Designing a minibinder against a bleomycin resistance protein

The target was a bleomycin resistance protein from Actinomycetes: MISHPDPKTMASRLRTGLAAQGTAIGHSQALEFVAAQLGYRDWNTCAAAADSASPTTIPILRTFPGEEAERFYVEYLGFAVDWEHRFADGMPLYRQVSRGRCVLHLSEHHGDATPGAAVRIEVADVAALQHELGASAVYPLRPGIDRQAWGDDLVLPDPFGNRLIFHSPRVG

The starting design was a 72-residue minibinder: SKRYRISVQLDEPLTLEETVAAIRAKADEVLADASPAAHARFEEFLRYYELWMEAKGLKEAKGVPDLRFRVN

The site lay on a sheet of the target and its neighboring loops. Target residues Trp83, His85, Phe87, Tyr94 and His105 offered a surface of rings, with the acidic Asp82, Glu84 and Asp112 nearby. The binder laid its second helix across those rings, while its second strand formed backbone hydrogen bonds with the target's Glu84 and Arg86.

Every structure and effect described here was computed, and none was measured. Each variant was built from, and compared with, the best design up to that point, called the working design. Mutations always refer to the binder.

The first variant changed Lys56 to Tyr in the helix and Val64 to Lys in the strand. Lys56 had rested on the target's His109 and formed a salt bridge with Asp112, while Val64 had only grazed the target from Arg86 to Asp89. The pair was predicted to strengthen binding and became the working design. Tyr56 packed against Phe87, His109 and Asp112 and hydrogen-bonded to Asp112, whereas Lys64 remained peripheral. A ring with a polar tip plausibly suited this mixed surface, though the mutations were not tested separately.

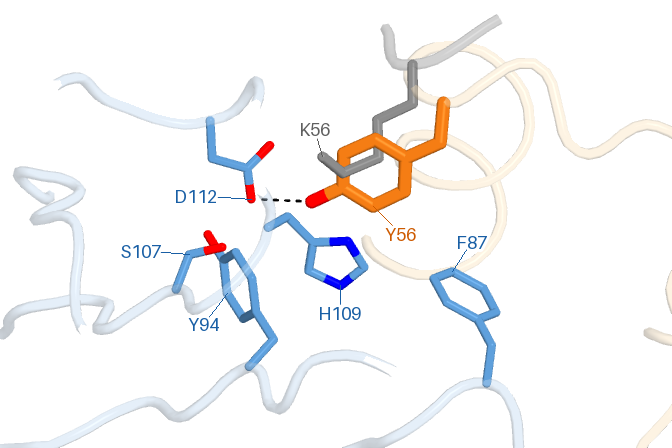
Lys56 to Tyr beside target Phe87, His109 and Asp112, with the old side chain gray, the new one orange and target residues blue. Each close-up shows one of several predicted models, with close polar atoms joined by dashes; some don't hold up in repeat predictions, and the text doesn't count them.

Next came Arg68 to Lys, at a strand position whose backbone bonded to the target's Glu84. Predicted binding was essentially unchanged, and Arg68 stayed. Lysine kept the bond and lay against Glu84, suggesting that either long, positive side chain would serve.

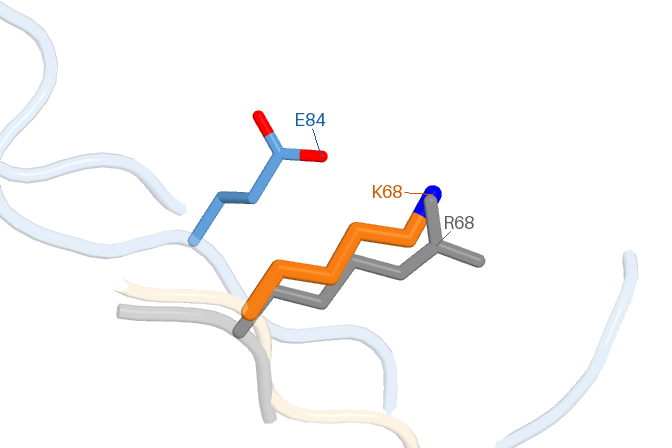
Arg68 to Lys beside target Glu84.

Leu58, a loop residue resting on the target's Phe87, was changed to Ile. This variant was superior by the score and was carried forward. Isoleucine touched the same ring. Its branching may have fitted better, but the contacts did not explain the gain.

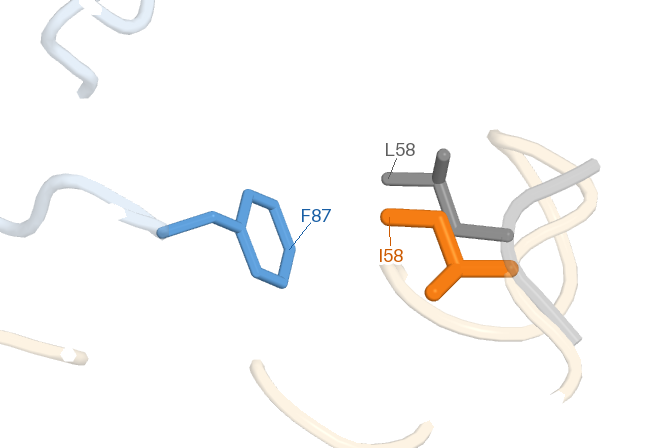
Leu58 to Ile beside target Phe87.

Another variant combined Arg41 to Lys with Tyr56 to Ile. In the helix, Arg41 had packed on the target's Asp82 and Trp83 and formed a salt bridge with Asp82, while Tyr56 had covered Phe87, His109 and Asp112. The variant was predicted to bind far more weakly and was discarded. It could not be placed reliably on the target. Disturbing both ends of the helix's contact face may have been responsible, with each mutation's share unknown.

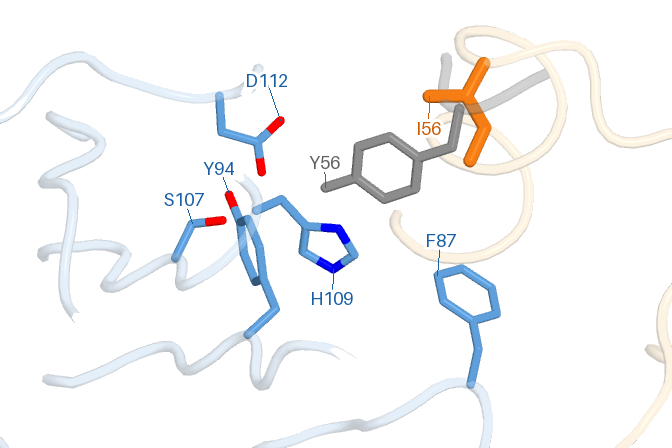
Tyr56 to Ile near target Phe87, His109 and Asp112, with the variant laid onto the earlier pose.

Lys64, whose backbone by now bonded to the target's Phe87, was changed to Met. The mutation was expected to reduce affinity, so lysine remained. Methionine lost that bond and merely skimmed the loop. Perhaps a positive charge near the target's Asp89 had helped hold the strand in place.

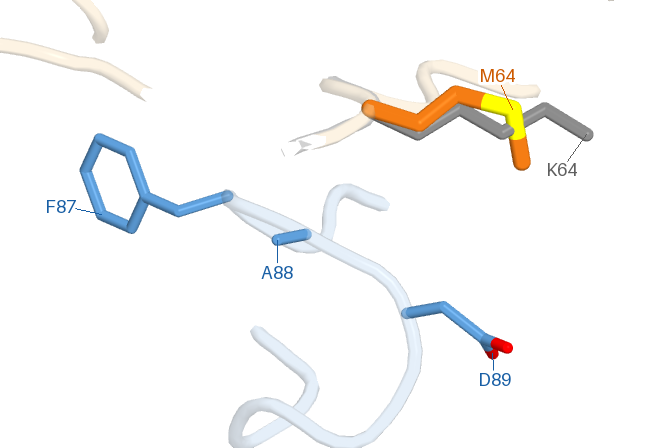
Lys64 to Met near target Phe87, Ala88 and Asp89.

In the middle of the helix, Tyr48 lay against the target's Trp83 and His105, and it was changed to Leu. The result was inferior by the score and was set aside. Leucine still met Trp83 but not His105, probably because it lacked the reach and flat face of tyrosine.

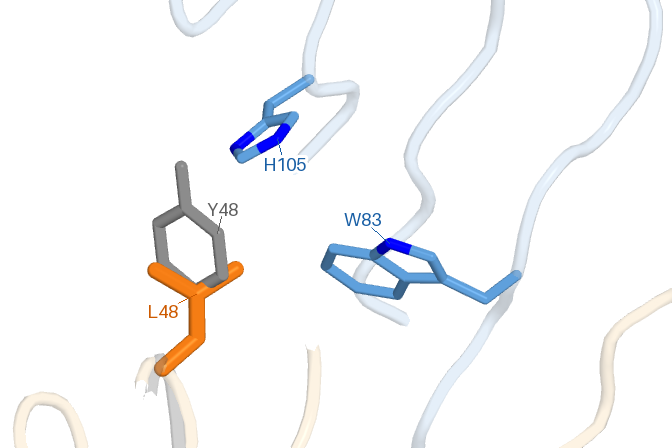
Tyr48 to Leu near target Trp83 and His105, with the old binder laid onto the new pose.

Tyr56 to Pro was then paired with Asp66 to Ser. Tyr56 had engaged the target's Phe87, His109 and Asp112, and Asp66, in the strand, had made a backbone bond to Arg86 while sitting near the like-charged Asp89. Together they were predicted to destabilize the complex and were not kept. Ser66 preserved the bond without the repulsion, but Pro56 found no lasting partner. The binder's Arg41 also left Trp83, and its Ile58 left Phe87. The lost packing presumably outweighed any electrostatic relief.

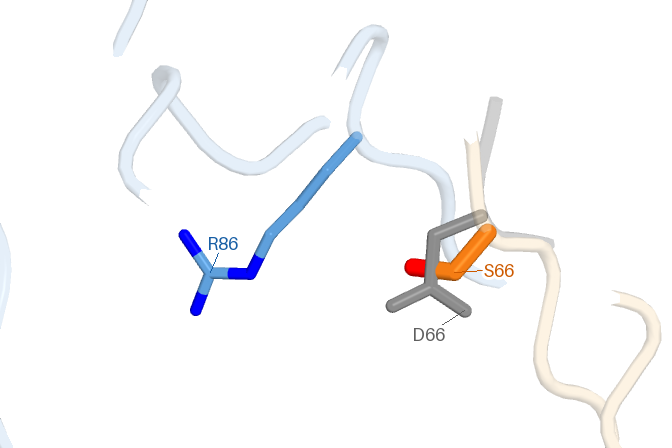
Asp66 to Ser beside target Arg86, with the old binder laid onto the new pose.

Tyr48, the partner of the target's Trp83 and His105, was next changed to Lys. Predicted binding weakened sharply, and the tyrosine was retained. No dependable binding arrangement emerged. A flexible, charged chain was probably a poor substitute for a ring in this partly buried spot.

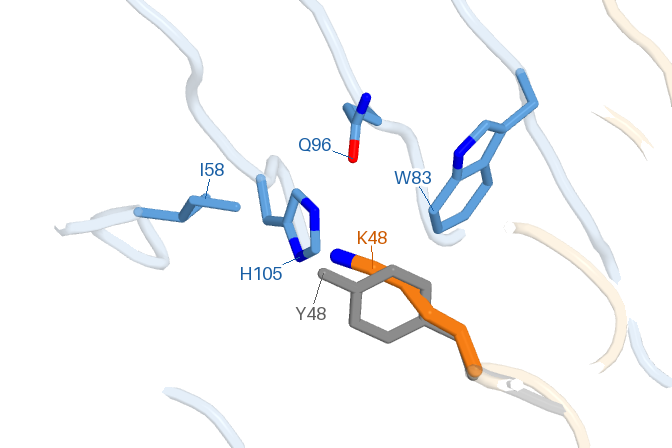
Tyr48 to Lys near target Trp83 and His105, with the variant laid onto the earlier pose.

Arg68 to Leu altered the strand residue that lay along the target's Glu84 and bonded to its backbone. This was predicted to weaken binding and was dropped. Leucine kept those contacts, and the binder's Asp66 even moved away from the target's Asp89. Since lysine had been tolerated here, the likeliest cost was losing positive charge beside Glu84.

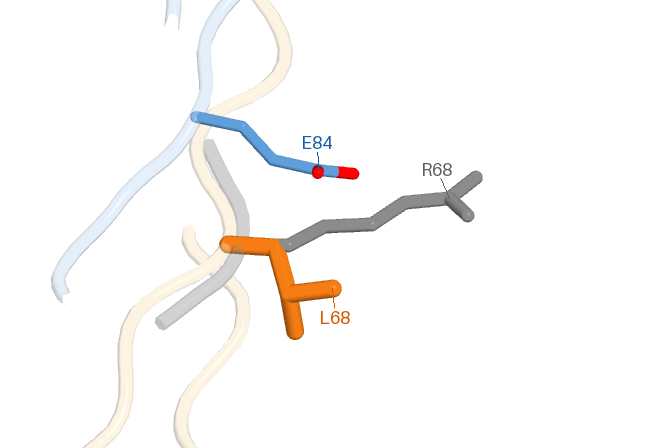
Arg68 to Leu beside target Glu84.

The following variant joined Arg41 to Ser with Asp66 to Asn. Arg41 had contacted the target's Asp82 and Trp83, and Asp66 had bonded to Arg86, close to Asp89. By the score it was greatly inferior, and the working design stood. Its position on the target was uncertain. Serine could not have supplied the salt bridge to Asp82, a plausible cause, although an effect of Asn66 could not be excluded.

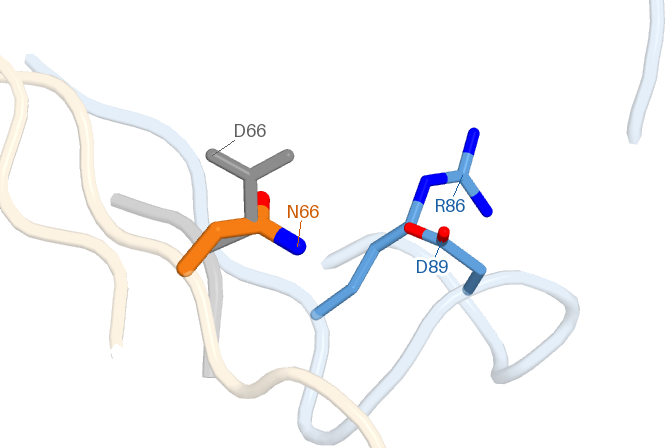
Asp66 to Asn near target Arg86 and Asp89.

Phe45 to Tyr was tried with Pro65 to Ser. Phe45, in the helix, had leaned on the target's His85, while Pro65, in the strand, had only brushed His85, Arg86 and Phe87. A large reduction in affinity was expected, and neither mutation was adopted. The model gave no trustworthy complex. A buried hydroxyl or a looser strand might have contributed, but the two could not be told apart.

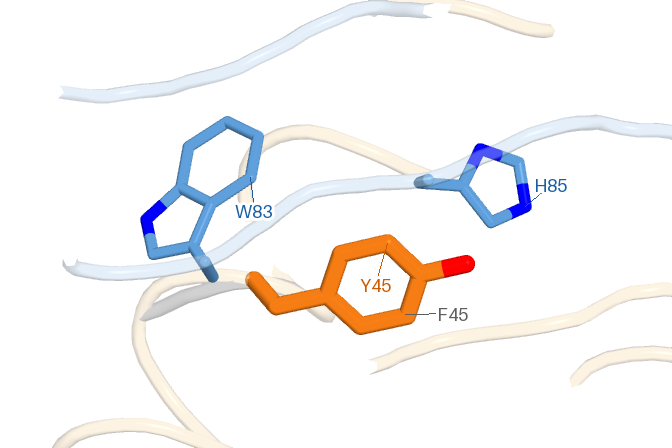
Phe45 to Tyr near target Trp83 and His85, with the variant laid onto the earlier pose.

Two helix mutations came next, Trp52 to Arg and Tyr56 to Pro. Trp52 had packed against the target's Phe87 and Tyr94, and Tyr56 against Phe87, His109 and Asp112. This variant was predicted to bind more weakly and went no further. Arg52 touched Phe87 and formed a salt bridge with Asp112, but Pro56 again lacked a stable contact. The binder's Tyr48 shifted from His105 to Tyr94, and its Arg41 lost Trp83, suggesting that the helix had settled differently.

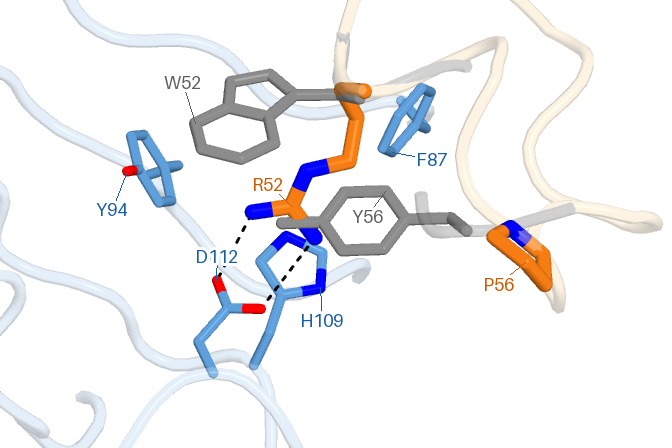
Trp52 to Arg and Tyr56 to Pro near target Phe87, Tyr94, His109 and Asp112, with the old binder laid onto the new pose.

Tyr56 to Ile was then made alone, replacing the ring that met the target's Phe87, His109 and Asp112. It was predicted to destabilize the complex severely, so Tyr56 stayed. Isoleucine held no consistent contact, and the binder's Ile58 lost Phe87. Fresh packing of the binder's Tyr48 on Tyr94 and Trp52 on His109 did not compensate. Position 56 apparently needed tyrosine's reach and hydrogen bonding, and this mutation could by itself account for the earlier result with Lys41.

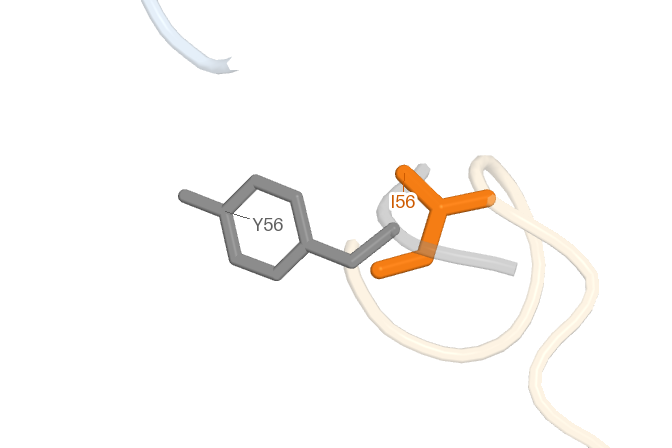
Tyr56 to Ile, with the old binder laid onto the new pose and no target residue close enough to draw.

Trp52 to Arg was also made alone, at the position that covered the target's Phe87 and Tyr94. It was expected to enhance affinity and entered the working design. Arginine kept both contacts and added a hydrogen bond to His85, while the binder's Pro36 picked up the target's Thr45. Arginine's flat, charged tip can both lie against rings and donate hydrogen bonds, which likely suited this spot. The earlier loss with Arg52 therefore pointed to Pro56.

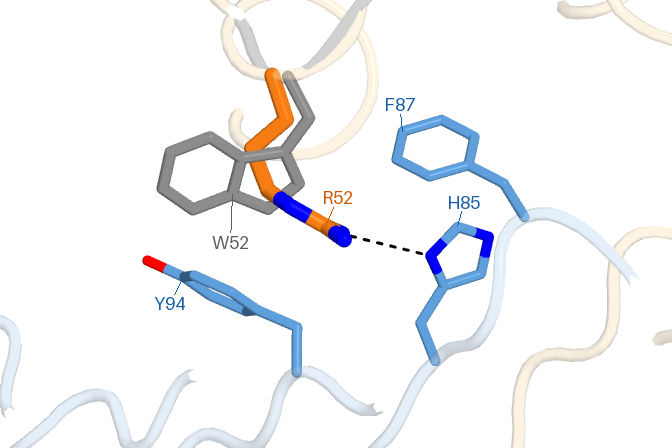
Trp52 to Arg among target His85, Phe87 and Tyr94, with the old binder laid onto the new pose.

Tyr48 to Val was combined with Tyr49 to Phe. These helix neighbors had rested on the target's Trp83 and His105, and on His85 and Phe87, respectively. The combination proved inferior by the score and was rejected. Phe49 kept its partners, while Val48 held Trp83 but traded His105 for Tyr94. The binder's Pro36 also lost the target's Asn44 and Thr45. The result echoed Leu48, though the missing hydroxyl at position 49 may also have mattered.

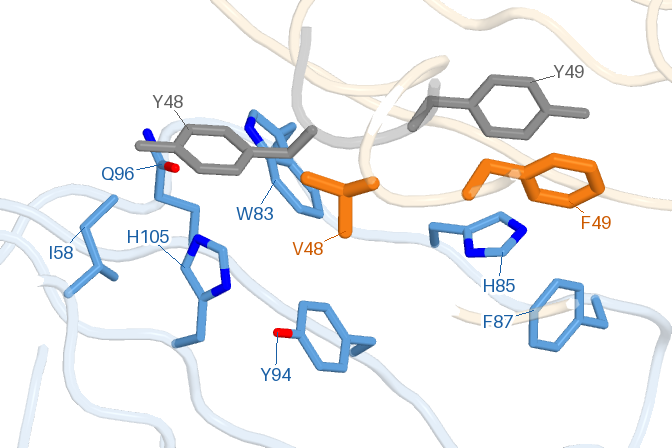
Tyr48 to Val and Tyr49 to Phe near target Trp83, His85, Phe87, Tyr94 and His105.

Pro65, in light contact with the target's His85, Arg86 and Phe87, was changed to Val. The prediction was much weaker binding, and the working design kept proline. Valine hardly engaged the target, and the binder's Asp66 lost its backbone bond to Arg86. The binder's Arg68 gained a salt bridge with Glu84, and its Glu43 reached the target's Tyr40. The binder seemed to have shifted, but the contacts did not clearly explain so large a loss.

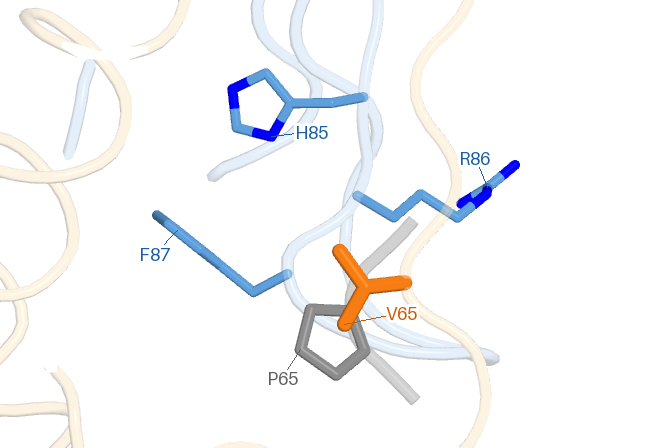
Pro65 to Val near target His85, Arg86 and Phe87.

Phe45 to Met was then paired with Pro65 to Val. Phe45 had packed on the target's Trp83 and His85, while Pro65 had skirted His85 through Phe87. This variant was predicted to bind more tightly and became the working design. Met45 lay on Trp83, and Val65 now packed on Ala88. The binder's Tyr49 and Tyr56 gained hydrogen bonds to the backbones of Phe87 and Gly111, respectively, and its Arg52 formed a salt bridge with Asp112. Bonds from the binder's Glu44 to Gln96 and Asp66 to Arg86 disappeared. Methionine thus reversed the effect of Val65, perhaps because its flexibility let the helix reseat, but it was never tested with Pro65.

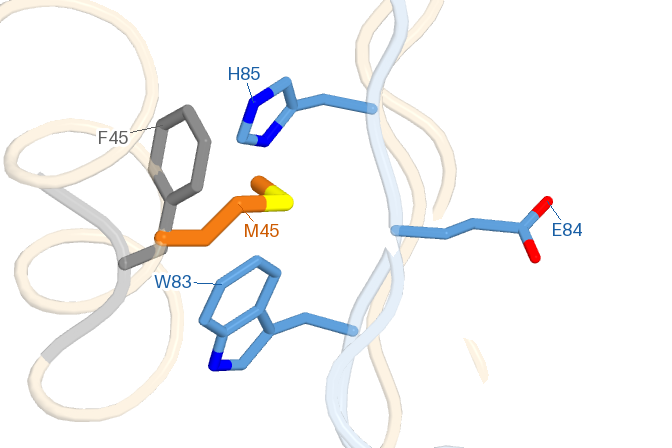
Phe45 to Met near target Trp83, Glu84 and His85.

Arg68 to Lys was revisited in this background, where arginine lay against the target's Glu84 and bonded to its backbone. The score rated the two about equal, and arginine remained. Lysine preserved the same contacts, again suggesting that charge mattered more than exact shape.

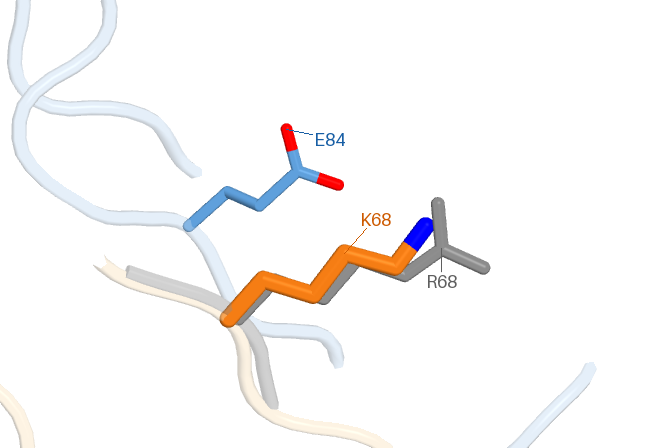
Arg68 to Lys beside target Glu84.

The best design overall carried Met45, Arg52, Tyr56, Ile58, Lys64 and Val65. It was far superior to the start by the score, and its interface was modelled with confidence.

Its sequence was: SKRYRISVQLDEPLTLEETVAAIRAKADEVLADASPAAHARFEEMLRYYELRMEAYGIKEAKGKVDLRFRVN

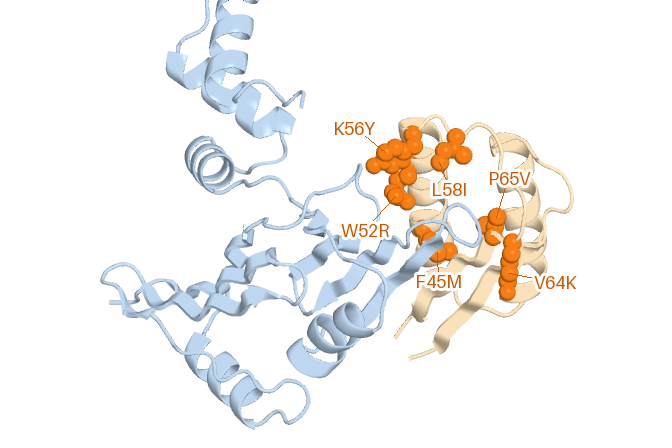
The final complex, with the target pale blue, the binder pale orange and side chains that differ from the start as orange spheres.

For this target, the predictions favored a helix that covered the exposed rings and bonded to the polar groups around them. The clearest preferences were tyrosine at binder position 48, spanning the target's Trp83 and His105, and tyrosine at 56, reaching Phe87, His109 and Asp112. Arginine at 52 added polar bonds while still packing on rings. The binder's Tyr49, Met53 and Ile58 completed the cover of the target's Phe87. Its Arg41 paired with Asp82, although that position was never varied alone.

Along the strand, the predictions favored backbone pairing with the target's Asp82, Glu84 and Asp89, with lysine at binder position 64 and either arginine or lysine at 68. They disfavored uncharged, greasy residues at those two positions, aliphatic residues or lysine at 48, and isoleucine or proline at 56. Valine at 65 was favored only together with methionine at 45, so the helix and strand were best judged as one surface.